Mutational analysis of a minibinder against an NADPH-dependent ferric siderophore reductase

The target is an NADPH-dependent ferric siderophore reductase from Actinomycetes.

Target sequence: MSIVPAATSATKKSRPQVNLAVLRREQLSPHMVRIVAGGDGFADFVDNGFVDRYVKIVFPQPGVAYPSPLDLWSIRESMPREQWPFTRTYTLRWVDPAARELAIDFVVHGDEGLAGPWAAKARPGDTLTFTGPGGAYNPAPDADWYLFAGDEAALPAVAACIESLPAEAAGLAFLEVDSEADIQQIAAPAGVKLHWLFRRRVPAGESGLLVQAVAGAGWPAGRVDVFAHGERGYMKALRDVFFVQRGLERKQVSLSGYWAKGRVEDDFQAEKKLPVGQI

Starting binder sequence: MKRKLSRFELIAKNKNGKFKLSAIAPEIDEKEAKEILKSLRKLAKKAVKNGYISADDVKIKLIEKEN

Here is the predicted structure of the unmutated complex.
């Protein structure tokens, strides 16, 4: 059993480590795999009350010996930084406290990346270790309507946000995916119109469809609350749409880059401190 | 700059009531549009079989392209 005291001498950025077991794998679409995980380690999970929950999943480096189970605090105290496990950020698609389970949806593109291939091959009993959750968004209760925009990487977060809405909510959602085979069921309020944008022959991050659809949409009257997450270049373009063209206040908009075209995850994360990485 | 867009609509009923879903594909020809319609009908049939939507209210159509 791993114990991470949440309240002791922890820094402001410390988040608990949670160790779960994979319970099952579900193929949602050609490019999306759901891992449902649980077990005794669920007792260490502390929900944060946001609908855009995310975790940093921990992946051991091949050929490096680590404590078993993984103990990130011990690793950071005793091992050189180049030997630390890899981390990858993923959305908690849902959390079920009664069942002591949670789900993470993984974008999968063949053998690309680290987390996708792991998820595609995951079996019951495999270890799932993460820190978190993070999160920052809840739908604003004073909004007259909601705007959601996301690509495949953000689809789990957008779906979780939409499903948190009250039944009477109105809005527009724009979701860029590869093709019609990638459409997922989202339990949306009847007043939230879903627009699936198919890039088909164009690589992820290159189509511009998400930006075009949001910029060209006929916006309903009233106060909007916006959740737009996805590829960094898309989010930079949407920043102009929301704050310059539409004149929205910063508190009306949740805008976040999840990845960047042409960047591996570690470079994308390192760039967040630099002007190129800031949104 | 305007791209030629093809718009598809699916109208169906799920546990939350009737809904309309649109799908947008840029720069496709008539053959590709027919293939997408066929794929959407196949997805709808699977969703009916699995109990996610009602068989009686499924409509899928291609809306005329903006040119």
């Amino acid at each position: 059993m791993s114990i991470v005291p949440a309240a002791t001498s922890a820094t402001k950025k410390s988040r608990p480590q949670v160790n779960l077991a994979v319970l099952r794998r579900e193929q949602l679409s050609p490019h999306m795999v759901r891992i449902v995980a649980g077990g005794d380690g669920f007792a260490d999970f502390v929900d944060n009350g946001f609908v855009d929950r995310y975790v940093k999943i921990v992946f051991p480096q091949p050929g490096v010996a680590y404590p078993s189970p993984l103990d990130l605090w011990s690793i950071r105290e005793s091992m050189p930084r180049e030997q630390w496990p890899f981390t990858r950020t993923y959305t908690l698609r849902w959390v079920d406290p009664a069942a002591r389970e949670l789900a993470i949806d993984f974008v999968v593109h063949g053998d690309e990346g680290l987390a996708g291939p792991w998820a595609a091959k995951a079996r019951p009993g495999d270890t799932l270790t993460f820190t978190g959750p993070g999160g920052a968004y809840n739908p604003a209760p004073d909004a007259d309507w909601y705007l959601f925009a996301g690509d495949e990487a953000a689809l789990p977060a957008v779906a979780a946000c939409i499903e948190s809405l009250p039944a009477e909510a109105a809005g527009l959602a724009f979701l860029e995916v590869d093709s019609e085979a990638d459409i997922q069921q989202i339990a949306a309020p009847a007043g939230v119109k879903l627009h699936w944008l198919f890039r088909r022959r164009v690589p992820a991050g290159e189509s511009g469809l998400l930006v075009q659809a949001v910029a060209g949409a006929g916006w309903p009257a009233g106060r909007v609350d916006v959740f737009a997450h996805g590829e960094r270049g898309y989010m930079k373009a949407l920043r102009d749409v929301f704050f310059v063209q539409r004149g929205l206040e910063r508190k009306q908009v949740s805008l976040s880059g999840y990845w960047a075209k042409g960047r591996v995850e570690d470079d994308f994360q390192a760039e967040k401190k630099l002007p190129v990485g800031q949104i | 700059m305007k791209r030629k867009l093809s718009r598809f609509e699916l109208i169906a009923k799920n546990k939350n009531g009737k809904f309309k879903l649109s799908a947008i594909a840029p720069e496709i020809d008539e053959k590709e549009a027919k293939e997408i319609l066929k794929s959407l009908r196949k997805l709808a049939k699977k969703a009916v079989k699995n109990g996610y939507i009602s068989a009686d209210d499924v409509k899928i159509k291609l809306i005329e392209k903006e040119n």

All structures and binding outcomes described here are computer predictions, not measurements.

Mutant 1. Binder Leu21 to Arg leaves predicted binding about the same. This residue, on the binder's second strand, goes from packing against target Trp196 to packing against target Leu194. Arginine's long aliphatic stem may partly stand in for leucine on this hydrophobic surface. The starting design remains the baseline.

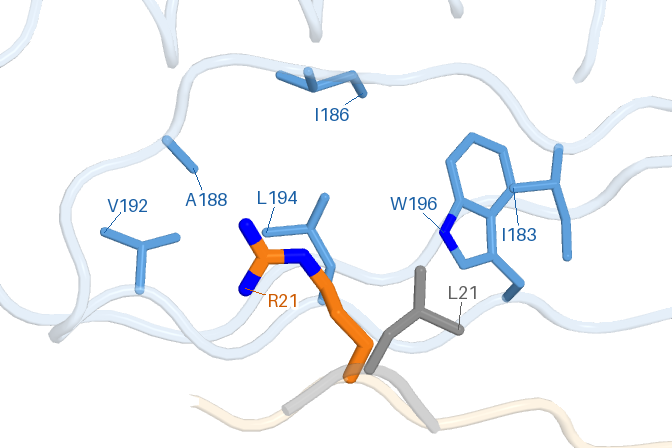
Binder Leu21 to Arg near target Leu194 and Trp196, with the old side chain in gray, the new one in orange and target residues in blue. Only one of the repeated predictions is pictured each time, with dashes for its possible hydrogen bonds; the text goes by what most predictions agree on, which may be fewer bonds.

Mutant 2. With binder Glu35 to Ala and Ser39 to Ala, predicted binding is much stronger. Both sit on the first helix, near target Glu180. Position 35 only grazes that residue before and after, while Ala39 keeps the serine's packing against it without the hydrogen bond. Elsewhere, binder Leu21, Glu32 and Leu43 gain packing against target Leu194, Arg200 and Gln185, respectively, and binder Ile36 leaves Arg200. Removing a negative charge near Glu180 may help, as may alanine's preference for helices, but the two effects are not separated. Both mutations enter the baseline.

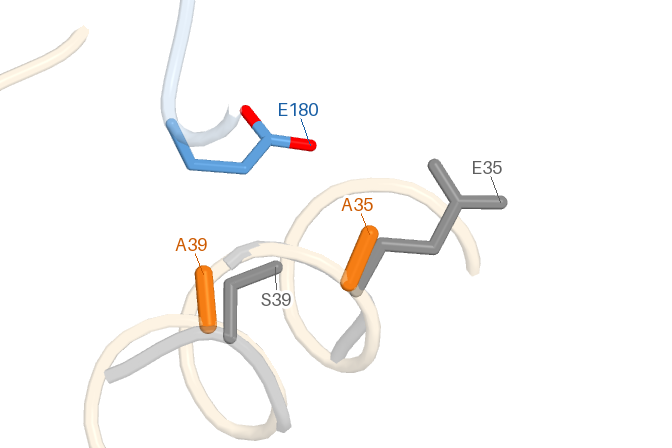
Binder Glu35 to Ala and Ser39 to Ala beside target Glu180, with the old binder superposed on the new pose.

Mutant 3. Binder Ala35 to Lys makes no appreciable difference to predicted binding. Lysine could in principle pair with target Glu180, but like alanine it makes only marginal contact, which may be why the positive charge adds nothing. Ala35 is retained.

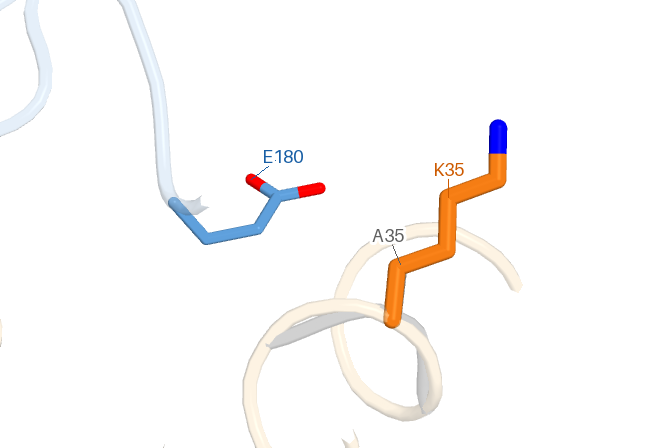
Binder Ala35 to Lys beside target Glu180.

Mutant 4. Combining binder Arg3 to Ile with Ile24 to Ala gives much weaker predicted binding. In the baseline, loop residue Arg3 hydrogen-bonds to the backbone of target Ser207. Ile24, on the second strand, forms backbone hydrogen bonds with target Trp196 and Phe198 and packs against Leu197. The mutant cannot be placed reliably on the target. Loss of the polar side chain, the hydrophobic one or both could be responsible, and neither mutation is kept.

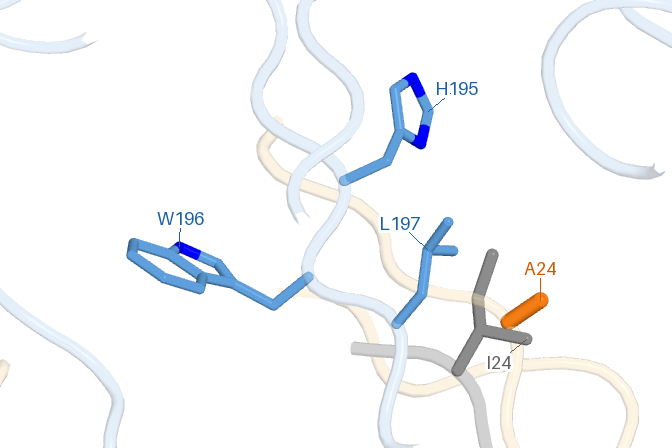
Binder Ile24 to Ala near target His195, Trp196 and Leu197, with the mutant superposed on the baseline pose.

Mutant 5. Binder Ile24 to Gly, on its own, makes predicted binding much weaker. Again no dependable binding mode emerges. Glycine can still form backbone hydrogen bonds, but it has no side chain to cover target Leu197, and its flexibility probably loosens the strand that pairs with the target. Ile24 stays.

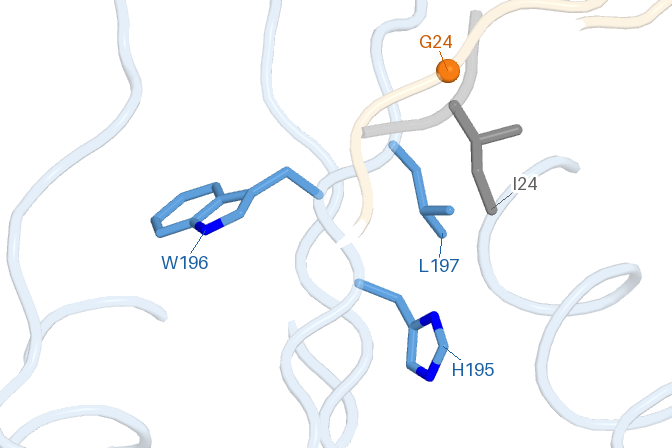
Binder Ile24 to Gly near target His195, Trp196 and Leu197, with the mutant superposed on the baseline pose.

Mutant 6. For binder Ile24 to Leu together with Glu32 to Arg, predicted binding is far weaker. The mutant's position on the target is uncertain, so only the old contacts offer clues. Glu32, on the first helix, forms salt bridges with target Arg200 and Arg201, and an arginine in its place would face like charges. This seems a greater disturbance than exchanging isoleucine for leucine beside target Leu197, although this mutant cannot distinguish them. The baseline is unchanged.

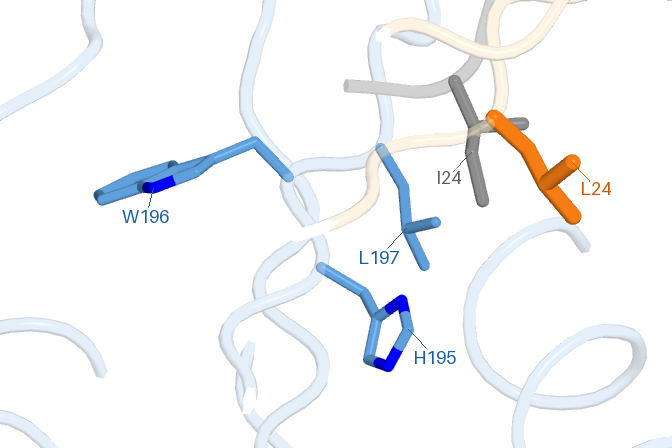
Binder Ile24 to Leu near target His195, Trp196 and Leu197, with the mutant superposed on the baseline pose.

Mutant 7. Binder Asn14 to Met yields stronger predicted binding. On the first strand, the asparagine only brushes target Ala188 and Ala190, whereas methionine packs against Ala190. A longer, nonpolar side chain appears better suited to this alanine-rich target loop. Met14 joins the baseline.

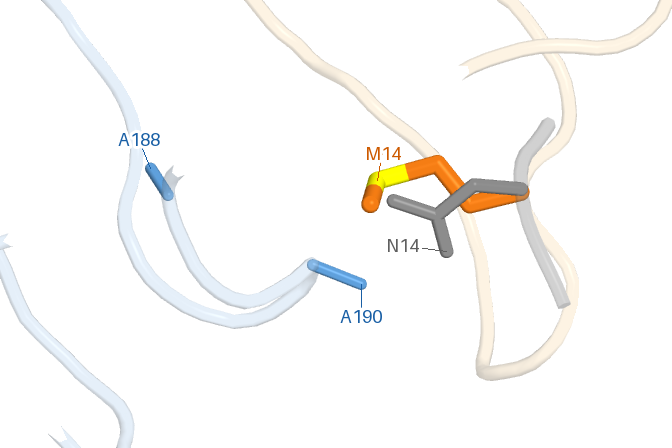
Binder Asn14 to Met beside target Ala188 and Ala190.

Mutant 8. When binder Glu32 is changed to Tyr, predicted binding is much weaker. Tyrosine still packs against target Arg200, and it also packs against and hydrogen-bonds to target Glu180. However, the salt bridges to Arg200 and Arg201 disappear, and binder Ile36 loses its contact with Glu180. The new contacts seem a poor substitute for charge pairing, and Glu32 is retained.

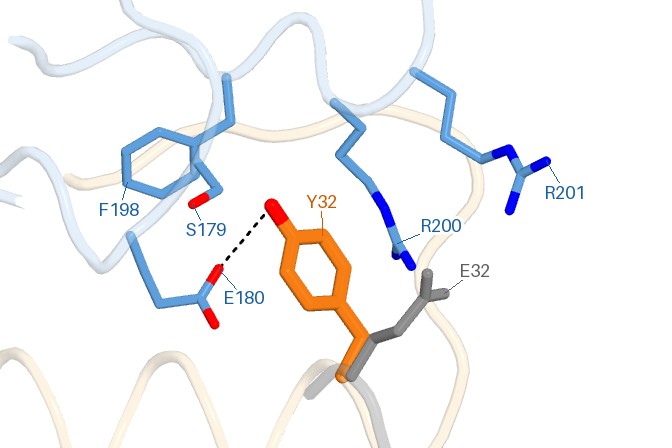
Binder Glu32 to Tyr among target Glu180, Phe198, Arg200 and Arg201.

Mutant 9. Binder Gly17 to Met with Leu21 to Phe results in far weaker predicted binding. In the baseline, Gly17 lies early in the second strand and scarcely reaches target Ala190, while Leu21 packs against target Leu194 and Trp196. No reliable complex is obtained for the mutant. The glycine may be needed for the chain to turn, or a rigid ring may fit poorly where leucine and flexible arginine are accepted. Both mutations are discarded.

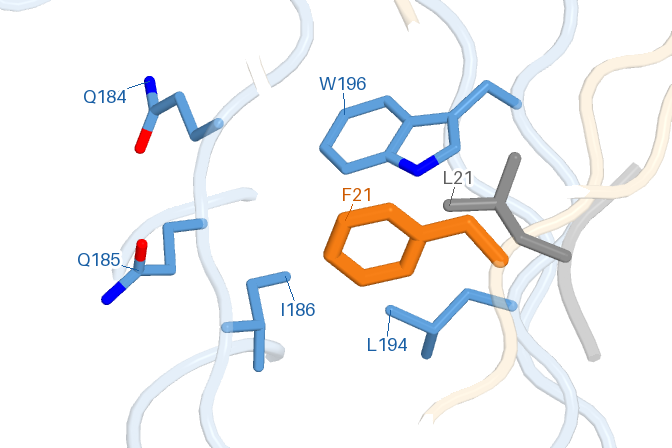
Binder Leu21 to Phe near target Gln185, Ile186, Leu194 and Trp196.

Mutant 10. On changing binder Lys18 to Asp and Ala35 to Leu, predicted binding becomes much weaker. The original residues lie at the fringe of the interface, near target Ala190 and Glu180, respectively, and the mutant has no well-defined placement. These slight contacts do not explain the loss. Aspartate is generally unfavorable in strands, so an effect on the binder's fold is possible. Neither mutation is carried forward.

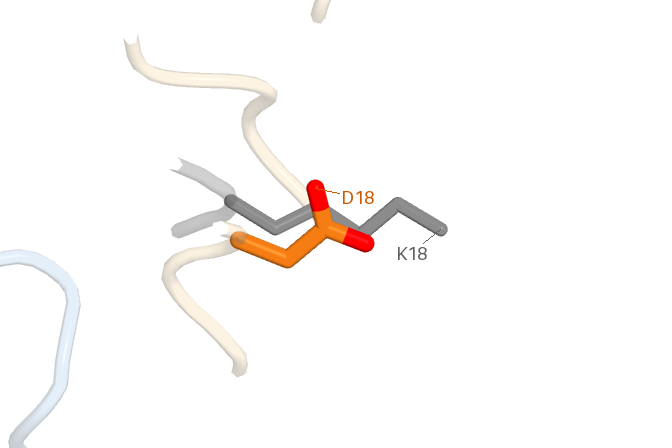
Binder Lys18 to Asp, with the mutant superposed on the baseline pose and no target residue close enough to be drawn.

Mutant 11. Binder Phe19 to Met paired with Glu32 to Met leads to much weaker predicted binding. The mutant does not settle convincingly on the target. One mutation replaces the second-strand aromatic ring that packs against target Leu194, and the other removes the charge facing target Arg200 and Arg201. The result fits the other substitutions of Glu32, but Met19 may also contribute. The baseline stands.

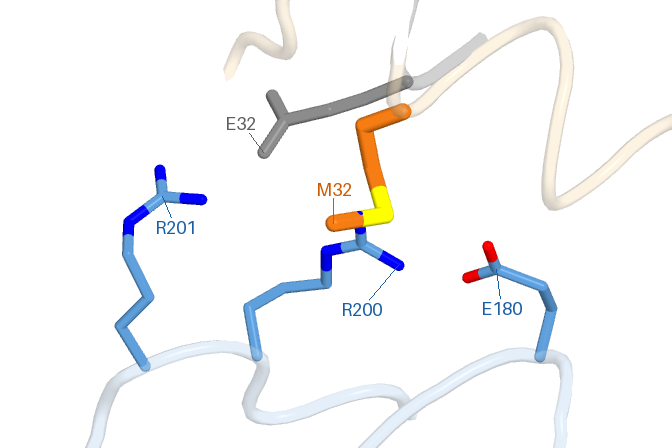
Binder Glu32 to Met near target Glu180, Arg200 and Arg201, with the mutant superposed on the baseline pose.

Mutant 12. With binder Ser22 to Thr and Ala47 to Met, predicted binding is stronger. Thr22 keeps the backbone hydrogen bonds to target Leu194 and Trp196, and packs against target His195 where serine made a hydrogen bond. On the first helix, Met47 packs against target Gln185, which alanine hardly reached. Threonine's preference for strands and methionine's reach are both plausible contributors. The pair enters the baseline.

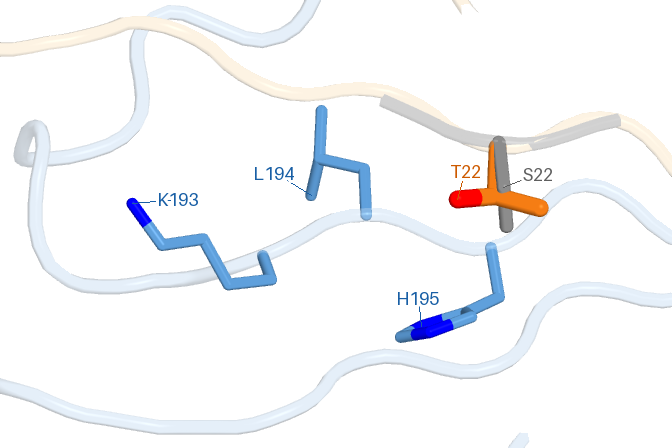
Binder Ser22 to Thr beside target Lys193, Leu194 and His195.

Mutant 13. Binder Lys20 to Trp plus Ile24 to Leu leaves predicted binding essentially unchanged. Trp20 preserves the packing against target Lys193 and the backbone bond to Leu194. Leu24 likewise preserves the backbone bonds to target Trp196 and Phe198 and the packing against Leu197. Leucine's acceptance here suggests that Arg32 was the main problem in mutant 6, although the surrounding sequence differs. Neither mutation is adopted.

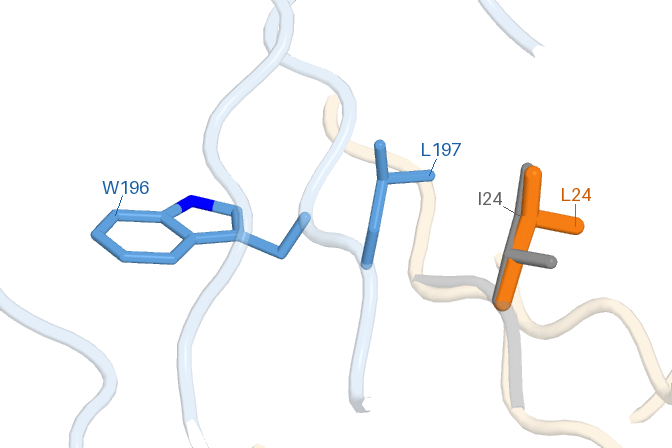
Binder Ile24 to Leu beside target Trp196 and Leu197.

Mutant 14. For binder Ile36 to Phe and Met47 to Phe, predicted binding is much weaker. Both helix positions keep their target partners: Glu180 and Phe198 for position 36, and Gln185 for position 47. Elsewhere, binder Tyr52 gains a hydrogen bond to the backbone of target Ile186, but binder Phe19 and Lys20 lose their packing and backbone bond, respectively, with target Leu194. Binder Glu32 also stops packing against target Arg200. One or both rings may shift the binder enough to loosen the strand pairing. The mutations are not kept.

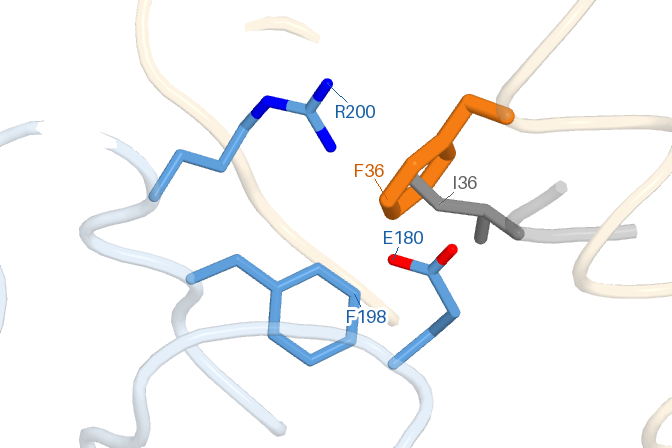
Binder Ile36 to Phe near target Glu180, Phe198 and Arg200.

The best design overall is mutant 12, which carries Asn14 to Met, Ser22 to Thr, Glu35 to Ala, Ser39 to Ala and Ala47 to Met. Its interface is modelled with confidence, and its predicted binding is much stronger than that of the starting design.

Final binder sequence: MKRKLSRFELIAKMKNGKFKLTAIAPEIDEKEAKAILKALRKLAKKMVKNGYISADDVKIKLIEKEN

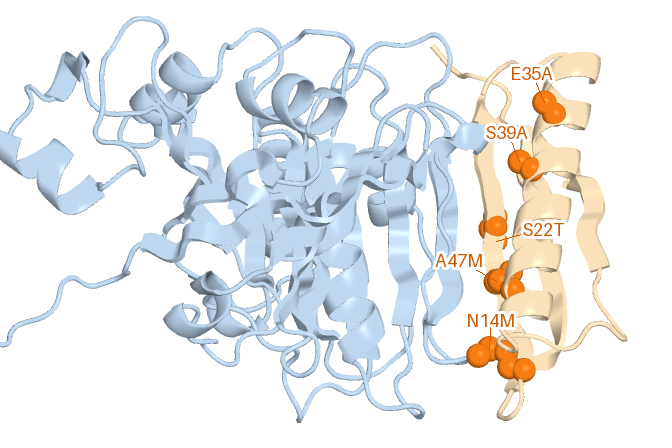
The final complex, with the target in pale blue, the binder in pale orange and side chains that differ from the start as orange spheres.

For this target, the predictions favor a binder that pairs a strand with target Leu194 to Phe198, using the backbone of binder positions 20, 22 and 24. Position 24 needs a sizeable aliphatic side chain against target Leu197, while binder Phe19 and Leu21 cover target Leu194 and Trp196. On the helix, the clearest preference is for glutamate at binder position 32, opposite target Arg200 and Arg201. Methionine at binder position 14 suits target Ala190. Also favored, though only as pairs, are alanines at binder positions 35 and 39 near target Glu180, and Thr22 with Met47 against target His195 and Gln185.

The predictions argue against shrinking binder position 24, removing the negative charge at 32, or placing phenylalanine at both 36 and 47. Binder Arg3, Gly17, Lys18 and Phe19 are safest left alone, although each is altered only alongside another mutation and its own importance remains uncertain.